How does a small helical protein hold on to a surface where greasy and charged groups lie side by side? It has to cover the nonpolar side chains without stranding the charges nearby. That is the problem posed by this site on a Cof-like hydrolase from Vagococcus.

The target sequence: MKNIKGFAFFDLDGTLLNHQSEVDEQVASALVALKNNGIIPVIATGRTNTEIQHVLDDTVIESSITMNGQYVLFEGEEIYSDLISSDIIDKMLQKTAEKGHQLGLYNEKGITISEQTPAVKVAYEYIHQGMPEENAKRHWEEPINMMLIIGKDQDAFYHKHFPKLTFFRNGPYTIDVISKGGSKGRGVAKFVEHIGLTDIPTYGFGDGPNDMDLLAACDYKIAMGNAIPALKEQADFVTKANTDNGIVHALKRFNLI

The starting binder, a 63-residue minibinder: MTAEEFREQLMDIIYDLAYEYPDKLEALMELKDRLVDWAENGDPDDPPTIEQARAEIQEILNS

This is the structural model for those sequences.
Amino acid sequence: MKNIKGFAFFDLDGTLLNHQSEVDEQVASALVALKNNGIIPVIATGRTNTEIQHVLDDTVIESSITMNGQYVLFEGEEIYSDLISSDIIDKMLQKTAEKGHQLGLYNEKGITISEQTPAVKVAYEYIHQGMPEENAKRHWEEPINMMLIIGKDQDAFYHKHFPKLTFFRNGPYTIDVISKGGSKGRGVAKFVEHIGLTDIPTYGFGDGPNDMDLLAACDYKIAMGNAIPALKEQADFVTKANTDNGIVHALKRFNLI
Amino acid sequence: MTAEEFREQLMDIIYDLAYEYPDKLEALMELKDRLVDWAENGDPDDPPTIEQARAEIQEILNS
Repeated sequence: MKNIKGFAFFDLDGTLLNHQSEVDEQVASALVALKNNGIIPVIATGRTNTEIQHVLDDTVIESSITMNGQYVLFEGEEIYSDLISSDIIDKMLQKTAEKGHQLGLYNEKGITISEQTPAVKVAYEYIHQGMPEENAKRHWEEPINMMLIIGKDQDAFYHKHFPKLTFFRNGPYTIDVISKGGSKGRGVAKFVEHIGLTDIPTYGFGDGPNDMDLLAACDYKIAMGNAIPALKEQADFVTKANTDNGIVHALKRFNLI
Repeated sequence: MTAEEFREQLMDIIYDLAYEYPDKLEALMELKDRLVDWAENGDPDDPPTIEQARAEIQEILNS
């Protein structure tokens, strides 16, 4: 085992990524310095693994918590995977169709959509992604970790009919849907449990509602300047915005670089 | 108008219009991309204006 001195968990959208969904050069350089100091950087995101390849290519990060904690890689090896049952997916396909909504099916290999519609095109343009391939029956052929509801409303309807799922509204057009009790924070717990090291500090960086449990799971809680008020209230330190070099500022503040 | 001002004031409006008017989706997305590129990479002495952007949006909706 290498001489690990800590783990730093970074949300992507609104945290590590800029408005172009890219990692700024200064941030990428800071991650190198962080890793050289013995602090392992780890992605903690709602995105799936095919949506983060550019971050892995542009930085020294090798470990990730994806799909809001449903899937965990340590240095490229799968150490945790939580699945949504095919029966639940069939029911969600029916319920989204009843509302004129569409459903994305996610695993570590990619995304498919129940129906390619203009609403789906807008939703994926909003998150800087192309239109997913249409396949409403993918869950019959492959395990599925997360669903994405394409819809601007009806949140309470979905919560009522699926009390054993966890929902995170992700911008105006989409809802992330994962297992009951799932969160980025549970992903951190699975990651730390697998590593088995004690007394190793953890640092969490986030901005949005699905980062509440991420920060709660970490010893040191850092909210971005652009974070929602609830996250800032929970944080040990509020850094500058993601567009104002907030990651580098926080890393220096905690003497990690 | 800078690209940052565009993102703050018009970007979400354009996405919502594309969601509501699917027959205008392609034109609205092309306008969004062009205005951002103009603001970021265009002539600094001739930036896009909010009035110009709103007029182009309205023209698309009326077409």

All structures and all shifts in binding described here are computed, and none has been checked by experiment. Each round alters the template, meaning the best design so far, and is compared with it.

Q: What happens with Tyr15→Phe + Asp16→Trp + Pro22→Tyr?

A: In the binder's first helix, Tyr15 lies against the target's Val122, Glu125, Tyr126 and Tyr173, while Asp16 pairs with target Lys152 and hydrogen-bonds to Tyr173. Pro22, in the second helix, rests on target Pro118. Computed binding drops steeply, and no reliable pose emerges. Losing the aspartate's polar links is a plausible cause, but the three changes cannot be separated.

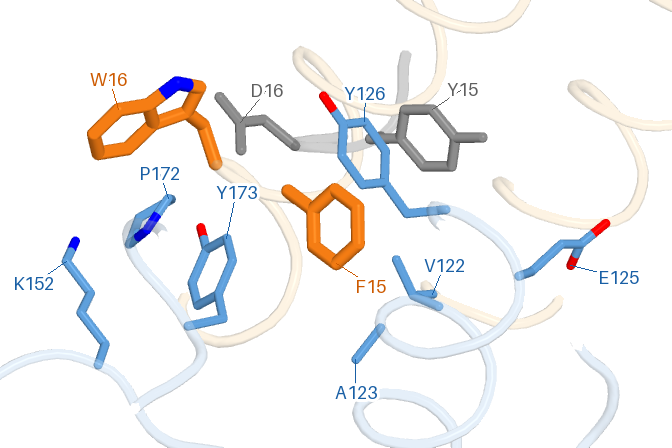
Tyr15→Phe and Asp16→Trp near target Tyr126, Lys152 and Tyr173, with old side chains gray, new ones orange and target residues blue. The close-ups each come from a single predicted structure, whose polar contacts are dashed; the description keeps to bonds found in a majority of the models.

Q: How does Glu40→Ile fare?

A: Glu40, in the second helix, only grazes target Gln20. The variant ranks lower and cannot be placed with confidence. So faint a contact hardly explains this, though isoleucine may suit a polar edge poorly.

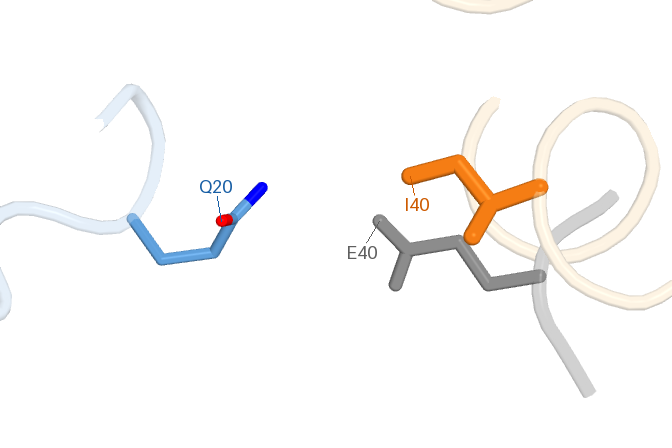
Glu40→Ile beside target Gln20.

Q: What does Leu25→Phe do?

A: Leu25, in the second helix, sits against target Pro118, Lys121 and Val122. Computed binding goes up, and this becomes the template. The ring keeps Lys121 and Val122 and trades Pro118 for Glu125, while binder Asp12 now meets target Tyr126. A broad, flat side chain probably covers this face of the target helix more fully.

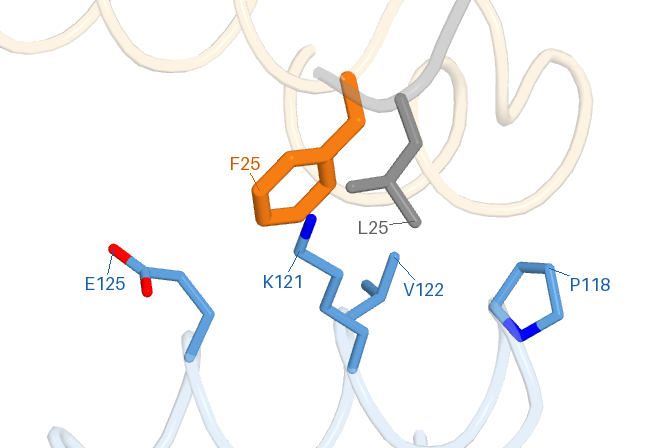
Leu25→Phe with target Pro118, Lys121, Val122 and Glu125.

Q: What about Arg7→Gly + Tyr15→Trp?

A: In the first helix, Arg7 leans on target His19, and Tyr15 now contacts Glu125, Tyr126 and Tyr173. The modelled interface deteriorates. Glycine loses His19, and tryptophan exchanges Glu125 for Val122. Target Lys152 switches its salt bridge from binder Asp16 to Glu20, and Asp12 leaves Tyr126. The larger ring may shift the helix, or glycine may loosen it.

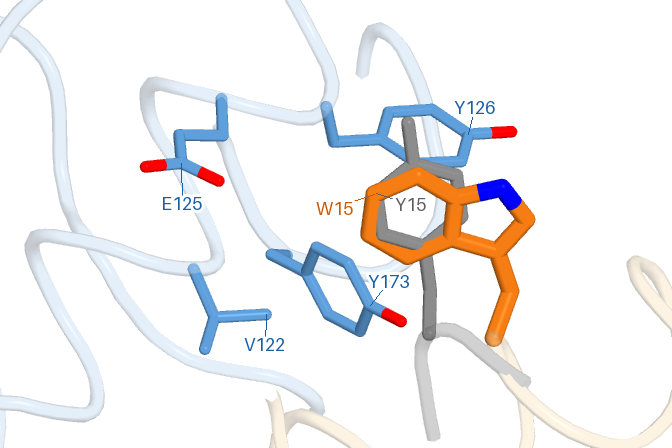
Tyr15→Trp among target Val122, Glu125, Tyr126 and Tyr173.

Q: What comes of Glu4→Ser?

A: Glu4, near the start of the first helix, just brushes target His19. The change is predicted to be harmful. Serine brushes His19 too, but binder Asp12 loses its hydrogen bond and packing with target Tyr126. The local contacts offer no clear reason.

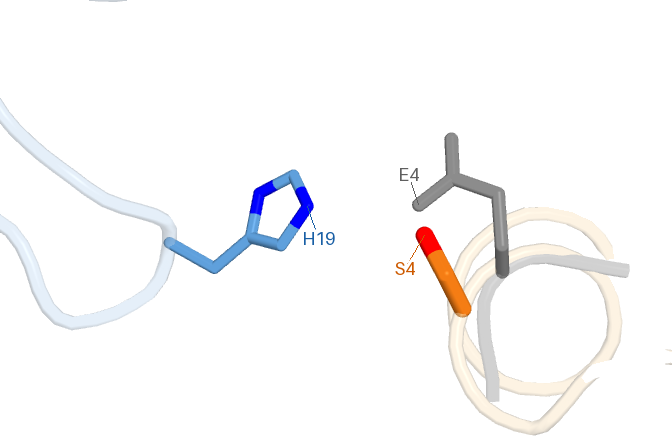
Glu4→Ser beside target His19.

Q: What is the effect of Glu26→Leu?

A: Glu26, in the second helix, forms a salt bridge with target Lys121. Computed binding goes down. Leucine finds no lasting contact, so the likely cost is a charge pair removed with nothing in its place.

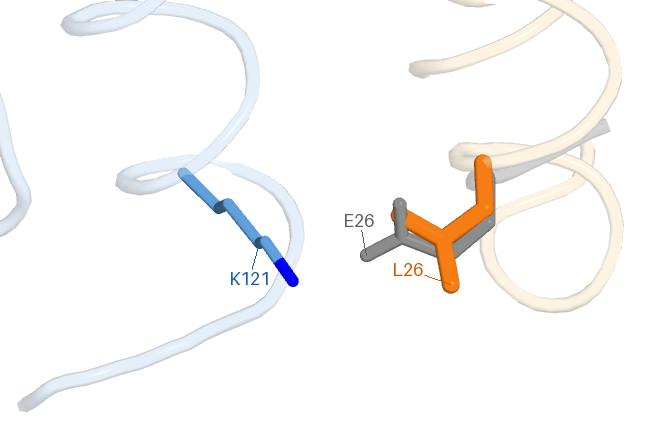
Glu26→Leu beside target Lys121.

Q: How does Met29→Trp turn out?

A: Met29, one turn further along, lies against target Glu125. This variant ranks far lower. Tryptophan adds Val122, and binder Phe25 reaches Pro118, but Arg7 leaves target His19 and Asp12 leaves Tyr126. The bulky ring seems to reposition the binder at the first helix's expense.

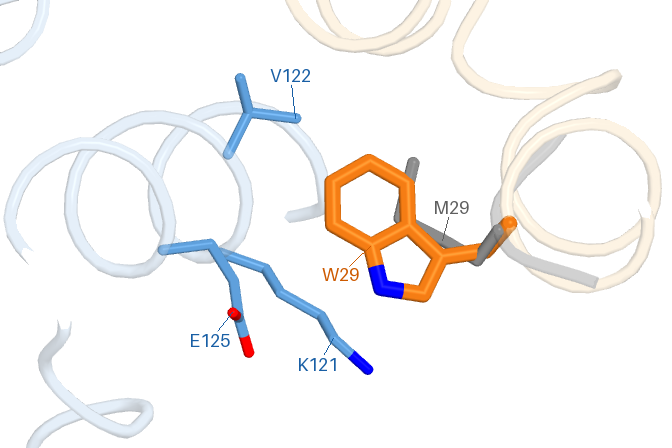
Met29→Trp near target Lys121, Val122 and Glu125, with the old binder laid onto the new pose.

Q: What happens with Tyr15→Ile?

A: Tyr15 nestles among target Glu125, Tyr126 and Tyr173, with a backbone hydrogen bond to the last. Computed binding falls sharply, leaving no dependable pose. Hydrophobicity alone appears insufficient: a short, branched side chain probably cannot stand in for a ring against two tyrosines.

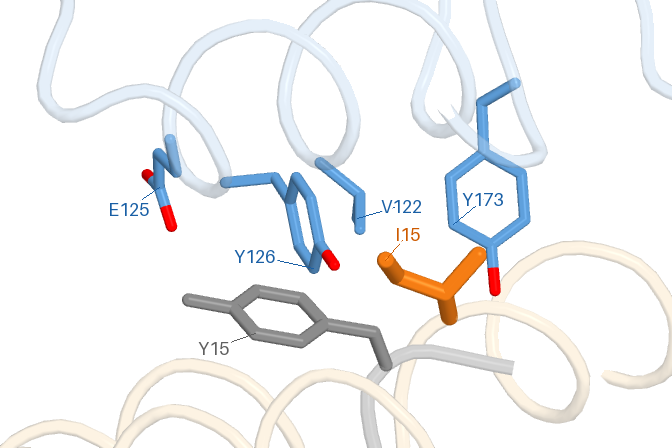
Tyr15→Ile among target Val122, Glu125, Tyr126 and Tyr173.

Q: And Glu4→Thr?

A: Glu4 still makes only a glancing contact with target His19. The change is predicted to be harmless, with no real gain, so the template stays. Threonine has no stable target contact. The glutamate therefore seems dispensable, and missing charge alone cannot explain the serine result.

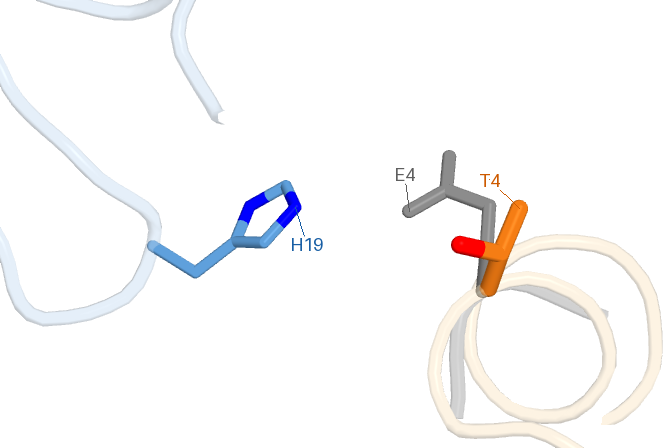
Glu4→Thr beside target His19.

Q: What follows from Tyr15→Val + Ala18→Trp?

A: Tyr15 contacts target Glu125, Tyr126 and Tyr173, while Ala18, a turn along, scarcely reaches Val122. The modelled interface deteriorates badly, and no trustworthy pose remains. Valine may share isoleucine's shortcoming, and tryptophan may be too large for the alanine's space.

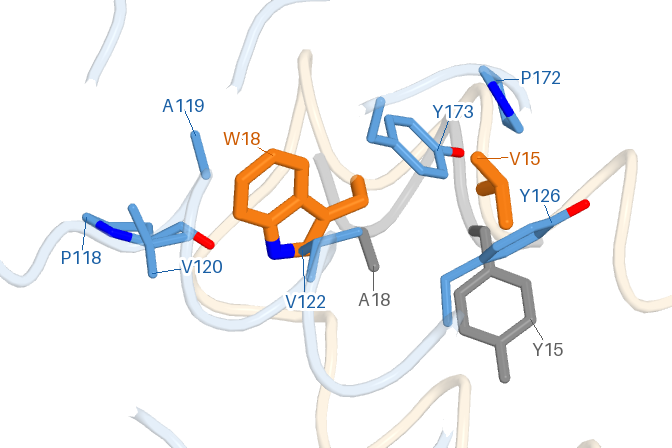
Tyr15→Val and Ala18→Trp near target Val122, Tyr126 and Tyr173, with the variant laid onto the earlier design's pose.

Q: What do Tyr15→Phe + Tyr19→Trp do together?

A: Tyr15 has the same neighbors as before, and binder Tyr19, also in the first helix, contacts target Ala119, Val122, Lys152 and Tyr173. The modelled interface improves, and both changes enter the template. Phe15 keeps Glu125, Tyr126 and Tyr173, though not the backbone hydrogen bond. Trp19 keeps all its predecessor's partners and adds Ile150. Fuller hydrophobic packing may explain the gain, but neither change is tested alone.

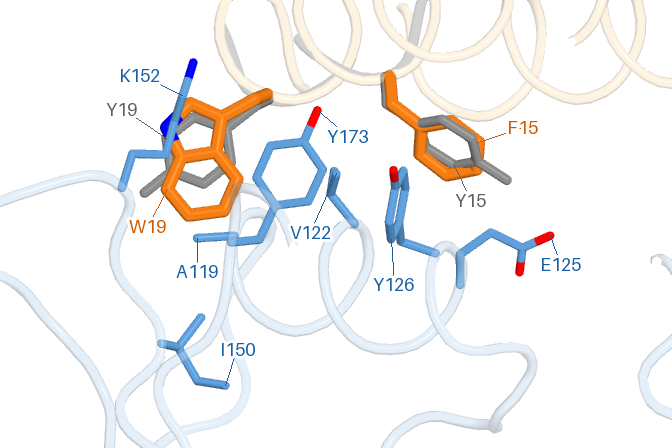
Tyr19→Trp and Tyr15→Phe with target Val122, Tyr126, Ile150, Lys152 and Tyr173.

Q: How about Phe15→Leu + Ala18→Leu + Pro22→Glu?

A: Phe15 meets target Glu125, Tyr126 and Tyr173, Ala18 skims Val122, and Pro22 rests on Pro118. Computed binding goes far down, without a credible pose. Losing the ring, crowding position 18 or putting a charge against the target's proline could each contribute.

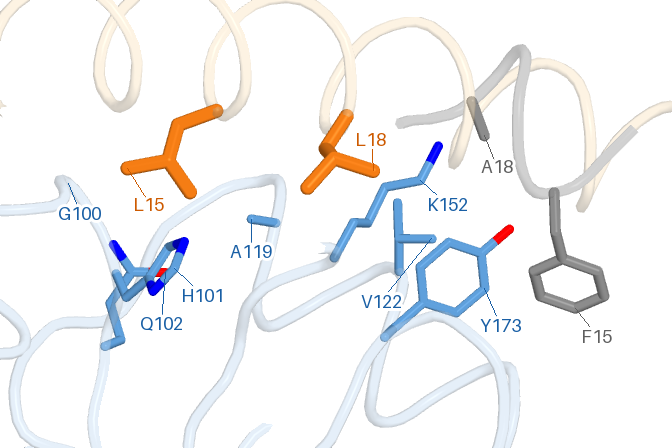
Phe15→Leu and Ala18→Leu near target Ala119, Val122 and Tyr173, with the variant laid onto the earlier design's pose.

Q: What results from Glu4→Asp + Met11→Ile + Val36→Leu?

A: Glu4 and Met11 in the first helix and Val36 in the second have no persistent target contact in this template. The trio is predicted to be helpful and is carried forward. Asp4 hydrogen-bonds to target His19, and Ile11 packs against Tyr126, which Asp12 lets go. Leu36 stays off the target. Binder Ala18 also settles on Val122, and Glu40 hydrogen-bonds to target Gln20. The interface seems to gain support at its margins, though the credit cannot be divided.

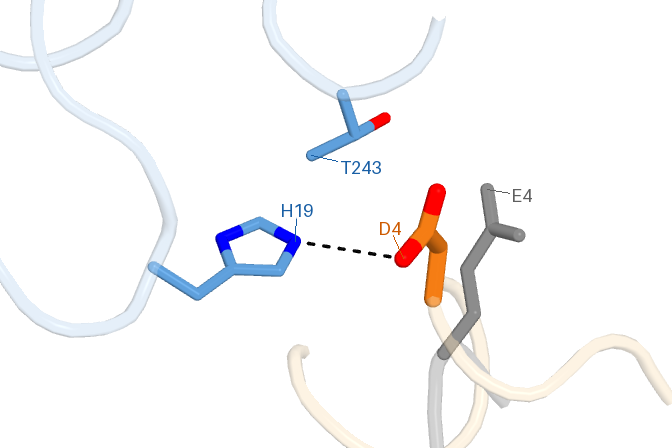
Glu4→Asp near target His19 and Thr243.

Q: Where do Phe25→Met + Met29→Tyr lead?

A: Phe25 covers target Lys121, Val122 and Glu125, and Met29 adjoins Glu125. The variant ranks lower. Met25 trades Glu125 for Pro118, much as the original leucine sat, and Tyr29 keeps Glu125. Binder Trp19 picks up Gly151, but Ala18 loses Val122 and Glu40 loses Gln20. The ring may be better placed at 25 than at 29.

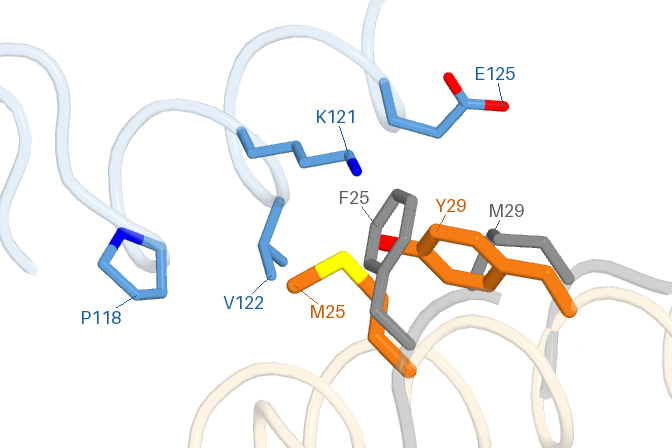
Phe25→Met and Met29→Tyr with target Pro118, Lys121, Val122 and Glu125.

Q: What do Ile11→Val + Phe25→Tyr bring?

A: Ile11 touches target Tyr126, and Phe25 spans Lys121, Val122 and Glu125. Computed binding is essentially unchanged, and the template stands. Val11 holds Tyr126, and Tyr25 holds Lys121 and Val122. Binder Ala18, Met29 and Glu40 lose contacts at little apparent cost, perhaps because these similar side chains preserve the main packing.

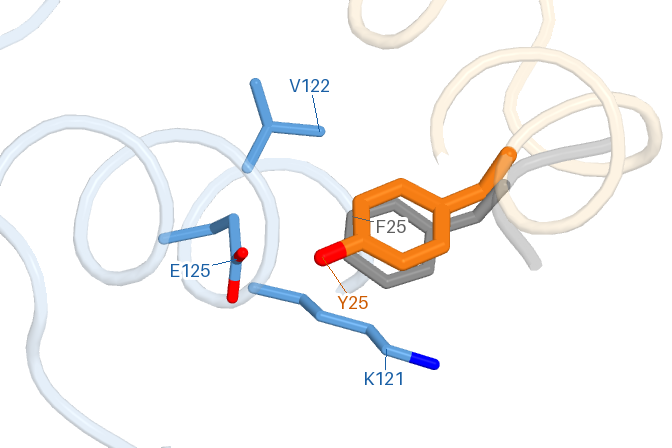
Phe25→Tyr with target Lys121, Val122 and Glu125.

Q: How do Phe15→His + Phe25→Ile + Glu26→Asp compare?

A: Phe15 lies against target Glu125, Tyr126 and Tyr173, Phe25 against Lys121, Val122 and Glu125, and Glu26 pairs with Lys121. The combination is predicted to be harmful. His15 keeps its neighbors and regains the backbone hydrogen bond to Tyr173, Asp26 keeps the salt bridge, and Ile25 swaps Glu125 for Pro118. With so much retained, the loss may reflect the smaller nonpolar surface at 15 and 25.

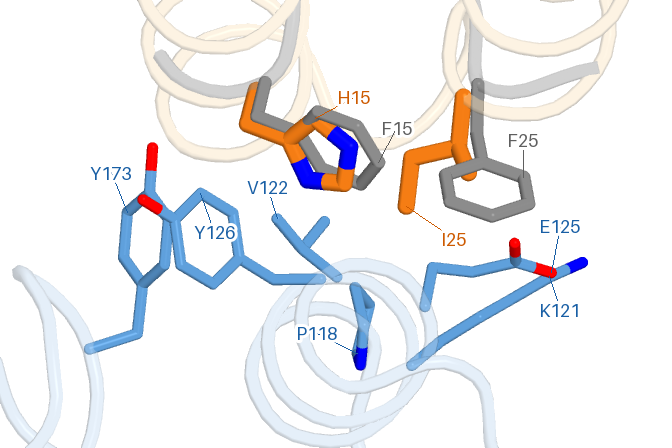
Phe15→His and Phe25→Ile with target Lys121, Val122, Glu125, Tyr126 and Tyr173.

Q: What happens with Arg7→Pro + Phe15→Leu?

A: Arg7 rests on target His19, and Phe15 on Glu125, Tyr126 and Tyr173. The modelled interface deteriorates severely. Pro7 makes no lasting contact, and Leu15 exchanges Tyr173 for Val122. Binder Lys32 gains a salt bridge with target Glu125, but Asp4, Ile11 and Ala18 all lose their partners. Proline probably distorts the first helix, and the missing ring may add to the damage.

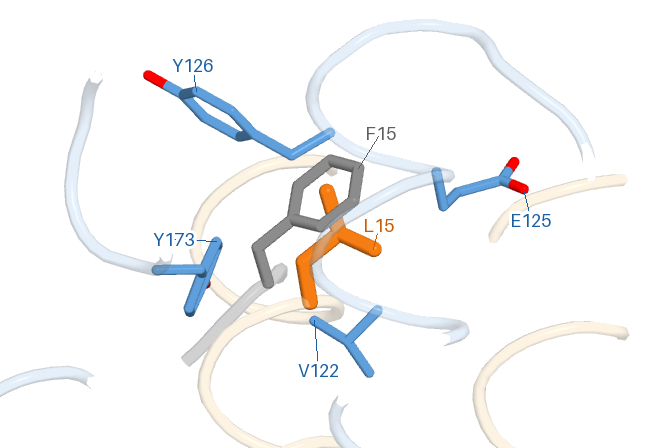
Phe15→Leu among target Val122, Glu125, Tyr126 and Tyr173.

The best design overall carries Glu4→Asp + Met11→Ile + Tyr15→Phe + Tyr19→Trp + Leu25→Phe + Val36→Leu. It ranks far higher than the start, and its interface is predicted with confidence.

Its sequence: MTADEFREQLIDIIFDLAWEYPDKFEALMELKDRLLDWAENGDPDDPPTIEQARAEIQEILNS

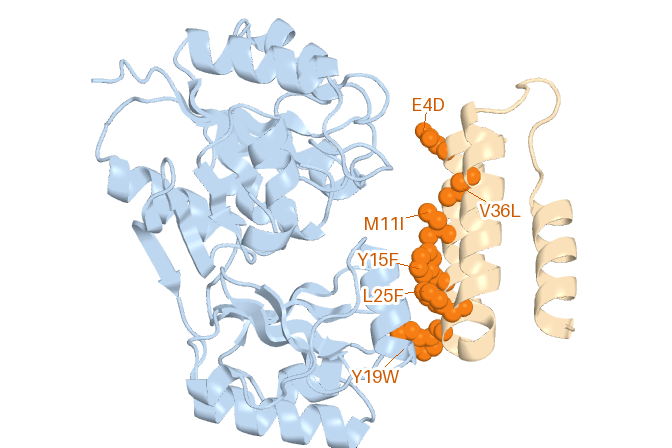
The whole final complex, with the target pale blue, the binder pale orange and the side chains that differ from the start as orange spheres.

Q: What does this target want from a binder?

A: The predictions favor three aromatic side chains at the center: binder Phe15 against target Tyr126 and Tyr173, Trp19 reaching from Val122 to Ile150, and Phe25 across Lys121, Val122 and Glu125. Tyrosine also appears workable at 25. Modest nonpolar residues surround them in the best design: Ile11 on target Tyr126, Ala18 on Val122, Pro22 on Pro118 and Met29 on Glu125.

The models also favor acidic partners for the target's lysines, Glu26 for Lys121 and Asp16 for Lys152, with the evidence clearer for Glu26. At the edge, binder Asp4 and Arg7 meet target His19, and Glu40 meets Gln20.

They disfavor aliphatic residues at 15, tryptophan at 29, and nonpolar replacements for Glu26 or Glu40. Bulky residues at 18 and glycine or proline at 7 also look risky, although these appear only alongside other changes.